# Nanobody substitutions against a Ribonuclease 3 domain

The target was the DRBM domain of Ribonuclease 3 from Bordetella pertussis.

Target sequence: DAKTLLQEFLQGRKLALPQYTVVATHGAAHSQQFEVECAIPALEIKIVAPGASRRAAEQSAAKVALEAAQA

Starting nanobody, numbered sequentially: EVQLVESGGGLVQPGGSLRLSCAASGRISKNNPMAWYRQAPGKGRELVAGIVGDSYTSYADSVKGRFTISRDNAKNTLYLQMNSLRPEDTAVYYCAAQKKVDLRFGLVLEEDVDYWGQGTLVTVSS

A model of the two together, with the target as the first chain:
């Protein structure tokens, strides 16, 4: 949801889509913690956030990035 | 050229409440991540709460559920509402801001802070 909203926001401004990169993974398979970076180079935004899955971490990073971008 | 000026500190009884304000001047907007730090006597400075934009907030475990960070972008002011205060909350509280939106875990890390206020003293004592 946050990823979709961020994508729509950037597309409306004719900016490149966010780049998501897994920057770390911790823990055992059952209790893994992922860290994902959401980068928006045109706005000079980089957010690293954690999550219990890659997708959850991406959503968390996108939410913070969208908050920063809309300011 | 950015200045951060804290106010609202004082003496309060355990269990009481206090609201801190940080007036920002210069080029500070809700793009700029902001935070409250505190430093108790004889201790290092520690992160209390951070905010990005209007509503992305984070808190130290020791203050979760008791403190609320917020900002009013029209007034360029950061707030910290402190409830259920304890003697261990006694500290000088500092307003902090970053120039860039480059965050790890949504945190305004001390080494990344570009602007600090002068601090406001909060004393929790009976």
């Amino acid at each position: 949801d946050a990823k979709t909203l961020l994508q729509e926001f950037l597309q409306g401004r004719k900016l490149a889509l966010p780049q998501y990169t897994v920057v770390a993974t911790h823990g055992a398979a059952h209790s893994q913690q992922f860290e994902v970076e959401c980068a928006i180079p045109a706005l000079e935004i980089k957010i690293v956030a954690p999550g219990a899955s890659r997708r959850a971490a991406e959503q968390s990073a996108a939410k913070v990035a969208l908050e920063a971008a809309q300011a | 050229e950015v200045q951060l000026v804290e106010s609202g500190g004082g003496l309060v009884q355990p269990g009481g409440s206090l609201r801190l304000s940080c007036a920002a001047s210069g080029r500070i907007s809700k793009n700029n991540p902001m935070a409250w730090y505190r430093q108790a006597p004889g201790k290092g400075r520690e992160l209390v709460a951070g905010i990005v934009g209007d509503s992305y907030t984070s808190y130290a475990d020791s203050v979760k559920g008791r403190f609320t960070i917020s900002r009013d972008n029209a007034k360029n002011t950061l707030y910290l509402q402190m409830n259920s205060l304890r003697p261990e909350d006694t500290a000088v509280y500092y307003c902090a801001a970053q120039k860039k939106v480059d965050l790890r875990f949504g945190l305004v890390l001390e080494e990344d802070v570009d602007y600090w206020g002068q601090g406001t003293l909060v004393t929790v004592s009976s």

All structures and binding changes were predicted computationally rather than measured.

## CDR1, CDR2 and the target helix

The first design carried G53R in the binder's CDR2, where glycine had grazed target E67. Relative to the parent, the best design so far, predicted binding deteriorated. No reliable pose emerged, but the loop may have needed glycine's small size or flexibility.

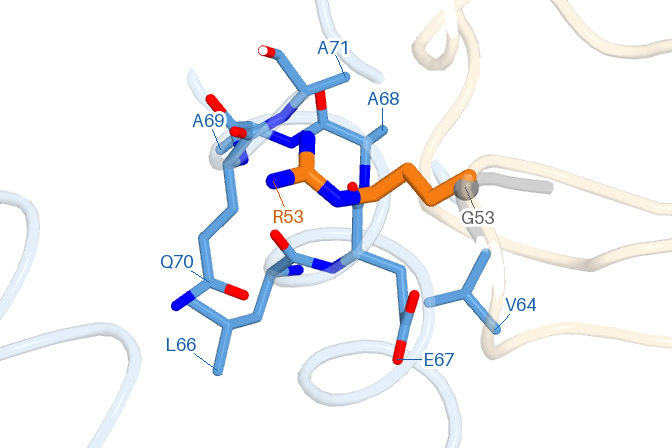
G53R overlaid on the parent's pose, with the old residue gray, the new one orange and target residues, including E67 and A68, blue. Each close-up shows one of several predicted models, with close polar atoms joined by dashes; the text counts only contacts that most of the models share.

N31V+V52L+S55H changed residues that had touched target A71, packed against target V64 and A68, and hydrogen-bonded to target E67, respectively. The set was predicted to underperform the parent. Without a dependable pose, no single substitution could be blamed.

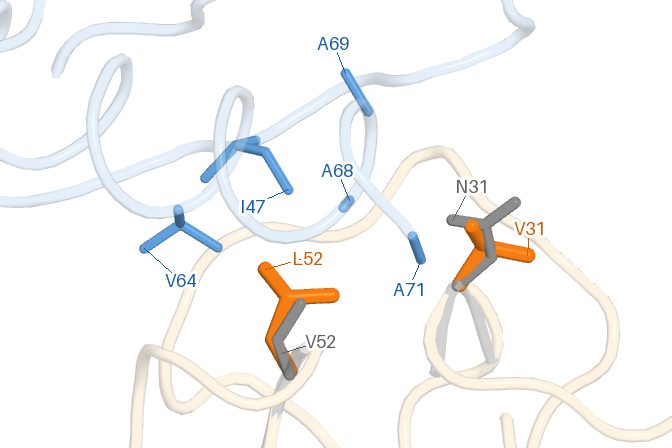
N31V and V52L overlaid on the parent's pose, near target V64, A68 and A71.

## CDR3 and the target strand

V52I+D102T+L103E combined a CDR2 substitution with two in CDR3, where D102 had rested on target K46, and L103 on target I47 while making backbone hydrogen bonds to target K46 and V48. By prediction, this variant may well have bound less tightly than the parent. Its placement was uncertain, though a charge beside hydrophobic I47 was a plausible cost.

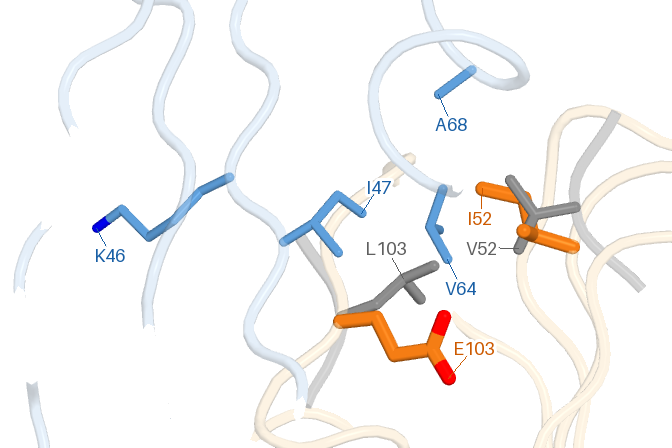
L103E and V52I with target K46, I47, V64 and A68.

D54N+R104Y replaced residues that had only brushed target E67 and V48, respectively. Once both substitutions were made, the modelled interaction stayed about as strong, and the parent was retained. N54 had no steady contact, while Y104 hydrogen-bonded to target E35 and packed against it and V48. Binder K100 and V101 gained contacts with target E44, and F105 with target V48. The added contacts did not explain the unchanged outcome.

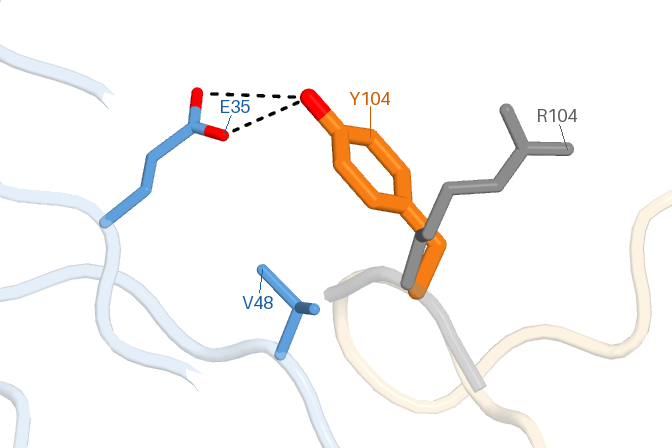
R104Y with target E35 and V48.

G53N+L103V altered the glycine near target E67 and the leucine on target I47. In the prediction, the pair appeared to compromise binding. No clear pose resulted; shorter valine may have reached I47 poorly, or losing glycine may have strained CDR2.

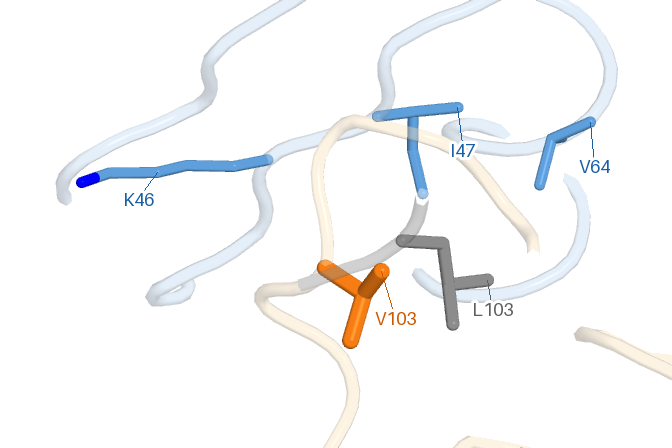
L103V overlaid on the parent's pose, near target K46, I47 and V64.

N31Y+D102Y+R104N changed residues lying against target A71, K46 and, marginally, V48. According to the model, it likely diminished binding. The complex was poorly defined, leaving crowding by the new rings only a possibility.

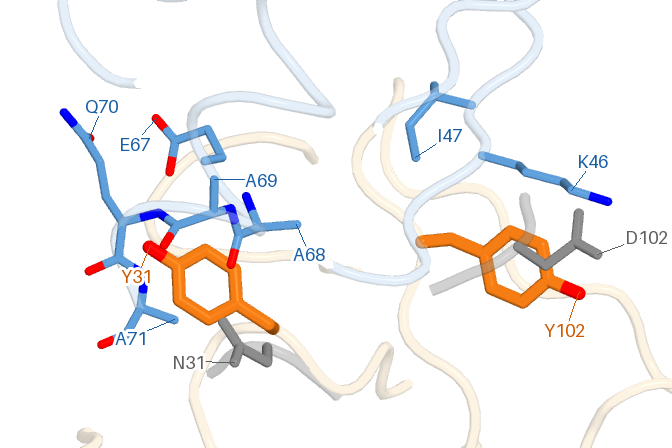
N31Y and D102Y overlaid on the parent's pose, near target A71 and K46.

V101D replaced a valine that had packed against target I45 and A68 and shared a backbone hydrogen bond with target K46. Computed binding declined relative to the parent, with no convincing pose. Aspartate probably paid a penalty for shedding water between two nonpolar side chains.

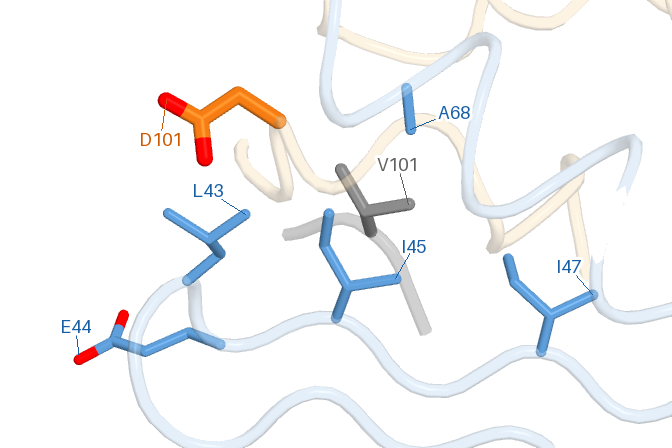
V101D overlaid on the parent's pose, near target I45, I47 and A68.

## The edges of the site

K30R+F105Y changed a CDR1 lysine touching target A71 and a CDR3 phenylalanine lying on target E35, A49 and P50. This set outperformed the parent in the prediction and became the new parent. R30 still touched A71, and Y105 kept the ring's packing and the backbone bond to target V48 while adding a hydrogen bond to E35. The hydroxyl may have helped, but neither substitution was tested alone.

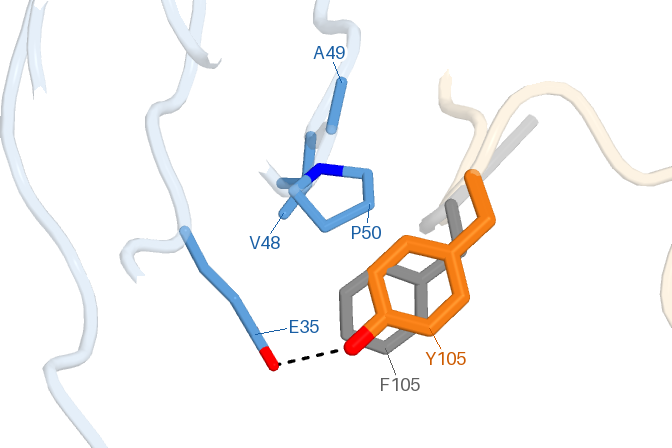
F105Y with target E35, V48, A49 and P50.

In S55N+Y56W+G106S, the original serine had hydrogen-bonded to target E67, the tyrosine had covered target V64 and E67, and the glycine had skimmed target V48 and V64. As modelled, the variant may well have bound far less tightly than the parent. It lacked a trustworthy pose, perhaps because three larger residues crowded the target helix.

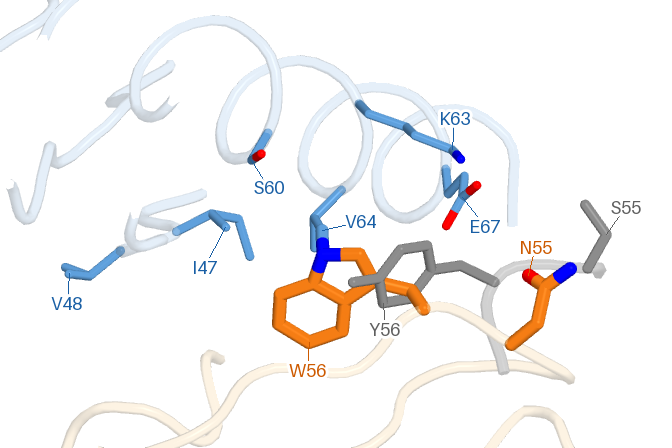
Y56W and S55N with target K63, V64 and E67.

R104E+Y105W replaced two partners of target E35: in the parent, R104 formed a salt bridge with it and Y105 a hydrogen bond. With both changes made, the predicted interaction was severely undermined. No firm pose emerged, but E104 could have repelled target E35, and tryptophan may have fitted poorly.

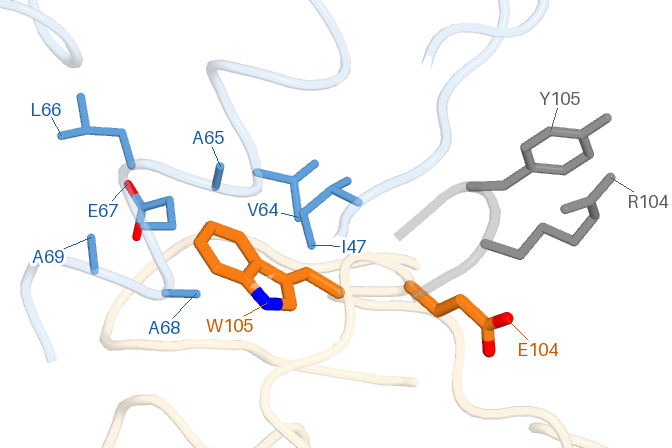
Y105W and R104E overlaid on the parent's pose, with target I47, V64 and A68.

## Packing against helix and strand

Y56W+D102Y enlarged the ring on target V64 and E67 and the side chain on target K46. The pair appeared to compromise computed binding badly, and gave no reliable pose. Added bulk at either position, or loss of an acid near the target lysine, could have been responsible.

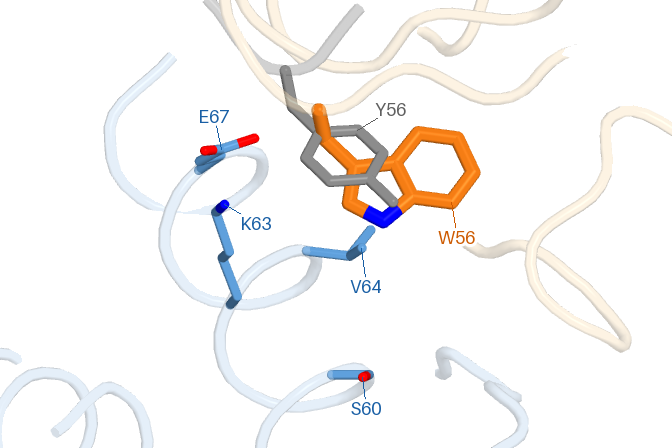
Y56W with target S60, K63, V64 and E67.

L103Y exchanged the leucine that sat on target I47 and paired with the target strand. The model indicated that this likely diminished binding greatly. Although the new contacts were unresolved, a rigid, larger ring may have prevented the backbones from pairing.

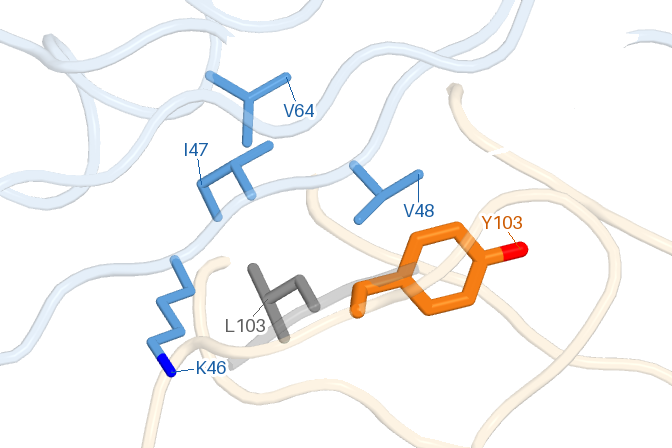
L103Y with target K46, I47, V48 and V64.

V52I added one carbon to a valine resting against target A68. Relative to the parent, predicted binding deteriorated sharply. No dependable pose explained so large an effect; possibly the extra bulk fitted badly on a side chain branched next to the backbone.

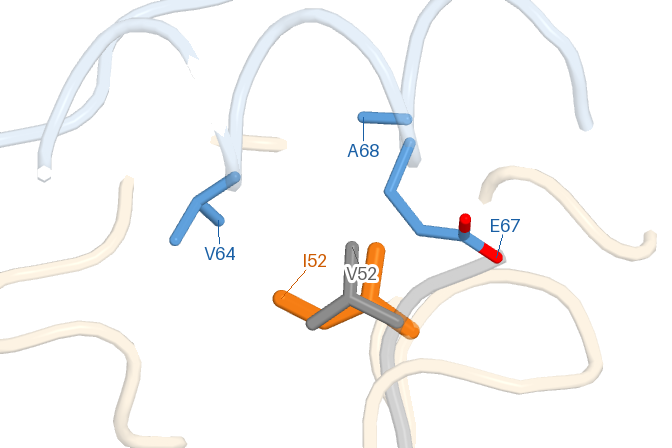
V52I with target V64, E67 and A68.

D102W replaced the aspartate lying against target K46. In computed binding it fell far behind the parent, and could not be placed with confidence. A small acid probably suited the lysine's surroundings better, consistent with the losses in designs containing threonine or tyrosine here.

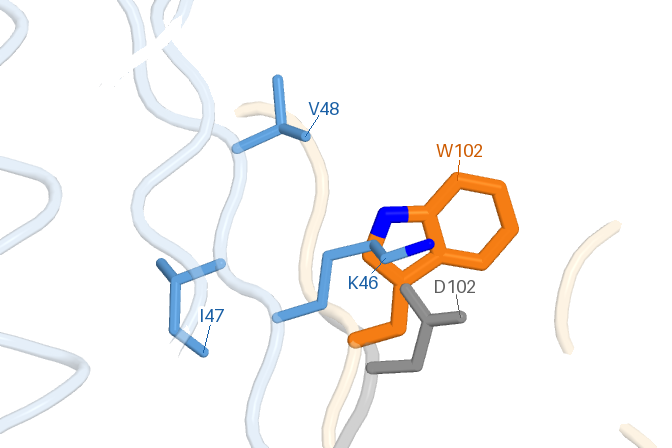
D102W with target K46, I47 and V48.

## The helix end and the surrounding binder loops

N31R lengthened the CDR1 residue touching target A71. Taken alone, it may well have tightened binding, by the model's estimate, and it was carried into the parent. R31 kept that contact and added a hydrogen bond to the backbone of target L43. Arginine's reach and hydrogen-bond donors probably suited the backbone carbonyls nearby.

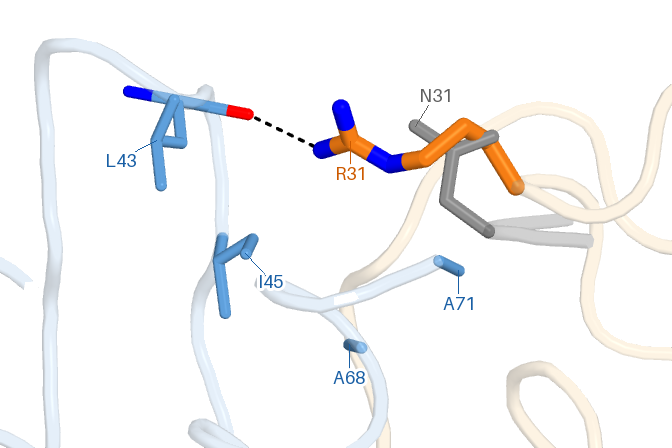
N31R with target L43, I45, A68 and A71.

L103W+G106L enlarged the leucine on target I47 and the glycine at the fringe of target V48 and V64. Once these were in place, the modelled interaction was greatly weakened. No clear pose remained, and the result, like that of L103Y, suggested limited room beside the strand.

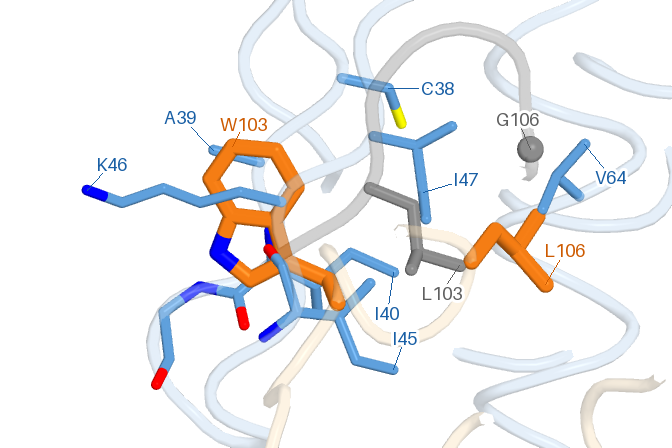
L103W and G106L overlaid on the parent's pose, with target I45, K46, I47 and V64.

R31Y replaced the arginine that touched target A71 and bonded to the backbone of target L43. It appeared to compromise predicted binding heavily. The pose was uncertain, but tyrosine presumably could not reproduce arginine's flexible hydrogen bonding or its charge.

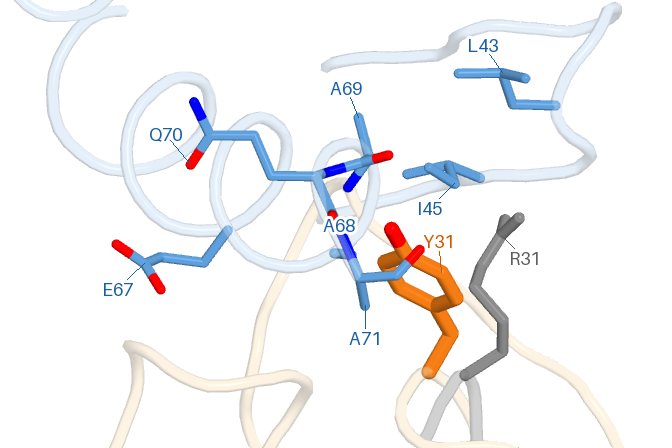
R31Y overlaid on the parent's pose, near target L43, I45 and A71.

R30P+Y56R changed the arginine on target A71 and the tyrosine then spanning target K63, V64 and E67. From the model's account, binding was likely much diminished, with no settled pose. Proline may have distorted CDR1, or R56 may have lost ring packing while bringing positive charge near target K63.

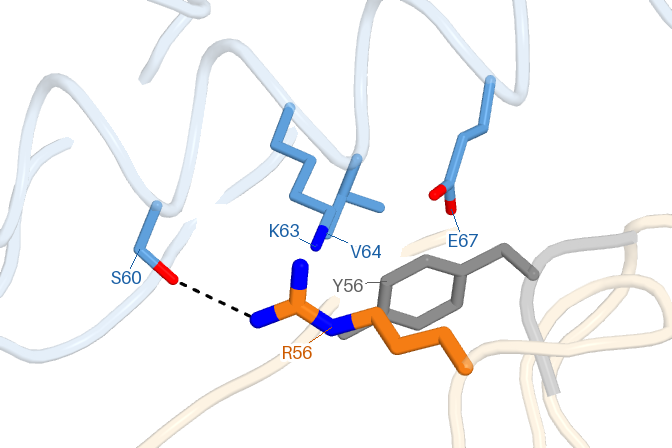
Y56R with target S60, K63, V64 and E67.

V52L+R104Y+Y105F changed the valine on target V64 and A68, the arginine salt-bridged to target E35, and the tyrosine hydrogen-bonded to that same glutamate. Relative to the parent, predicted binding improved, and all three substitutions were kept. L52 packed against target E67 and A68, Y104 hydrogen-bonded to E35 and lay on it and target V48, and F105 covered target E35, V48, A49 and P50. Binder R31 moved its hydrogen bond from the backbone of target L43 to that of A71, binder K100 met target E44, and binder S55 lost its bond to target E67.

Better packing may have outweighed the lost polar contacts, but no substitution could take sole credit. V52L had earlier appeared in a losing design and R104Y in a neutral one, so context probably mattered.

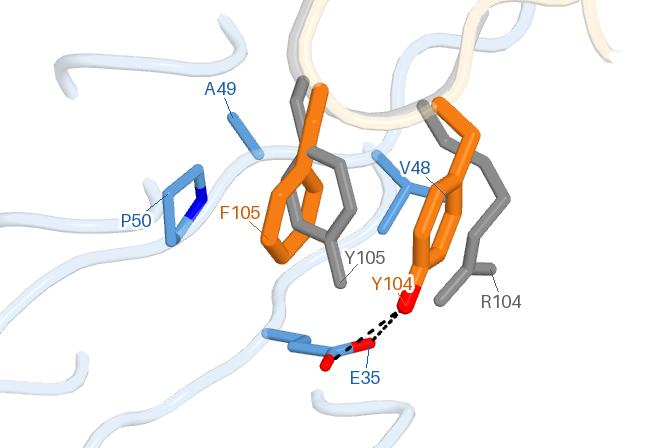
Y105F and R104Y with target E35, V48, A49 and P50.

## The whole interface

The best design overall carried K30R+N31R+V52L+R104Y. It was predicted to bind far better than the start, with moderate confidence in its modelled interface.

Final sequence: EVQLVESGGGLVQPGGSLRLSCAASGRISRRNPMAWYRQAPGKGRELVAGILGDSYTSYADSVKGRFTISRDNAKNTLYLQMNSLRPEDTAVYYCAAQKKVDLYFGLVLEEDVDYWGQGTLVTVSS

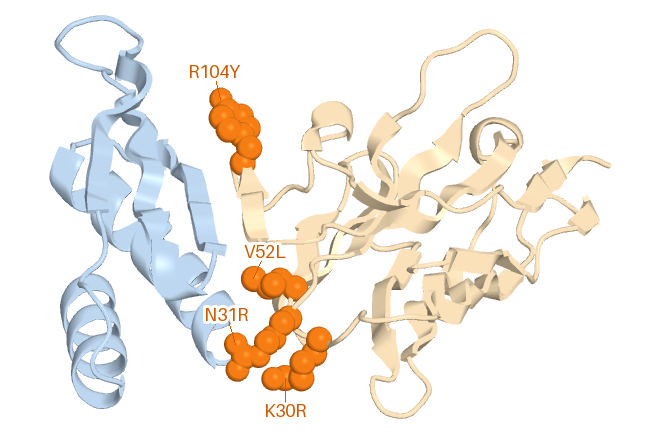
The final complex, with the target pale blue, the binder pale orange and side chains differing from the start as orange spheres.

The predictions favored a CDR3 whose backbone paired with target E44, K46 and V48. Along it, they preferred nonpolar V101 against target I45 and A68, small acidic D102 beside target K46, and leucine at 103 on target I47. Near target E35, arginine or tyrosine served at binder position 104, and phenylalanine or tyrosine at 105. Along the target helix and its end, they favored binder Y56, valine or leucine at 52, and arginine at 31, with R30 retained but never tested alone.

The clearest substitutions to avoid, each predicted to weaken binding by itself, were V101D, D102W, L103Y, V52I, G53R and R31Y. Replacing Y56 or G106, or introducing P30, E104 or W105, was disfavored only in combinations, making those warnings less certain.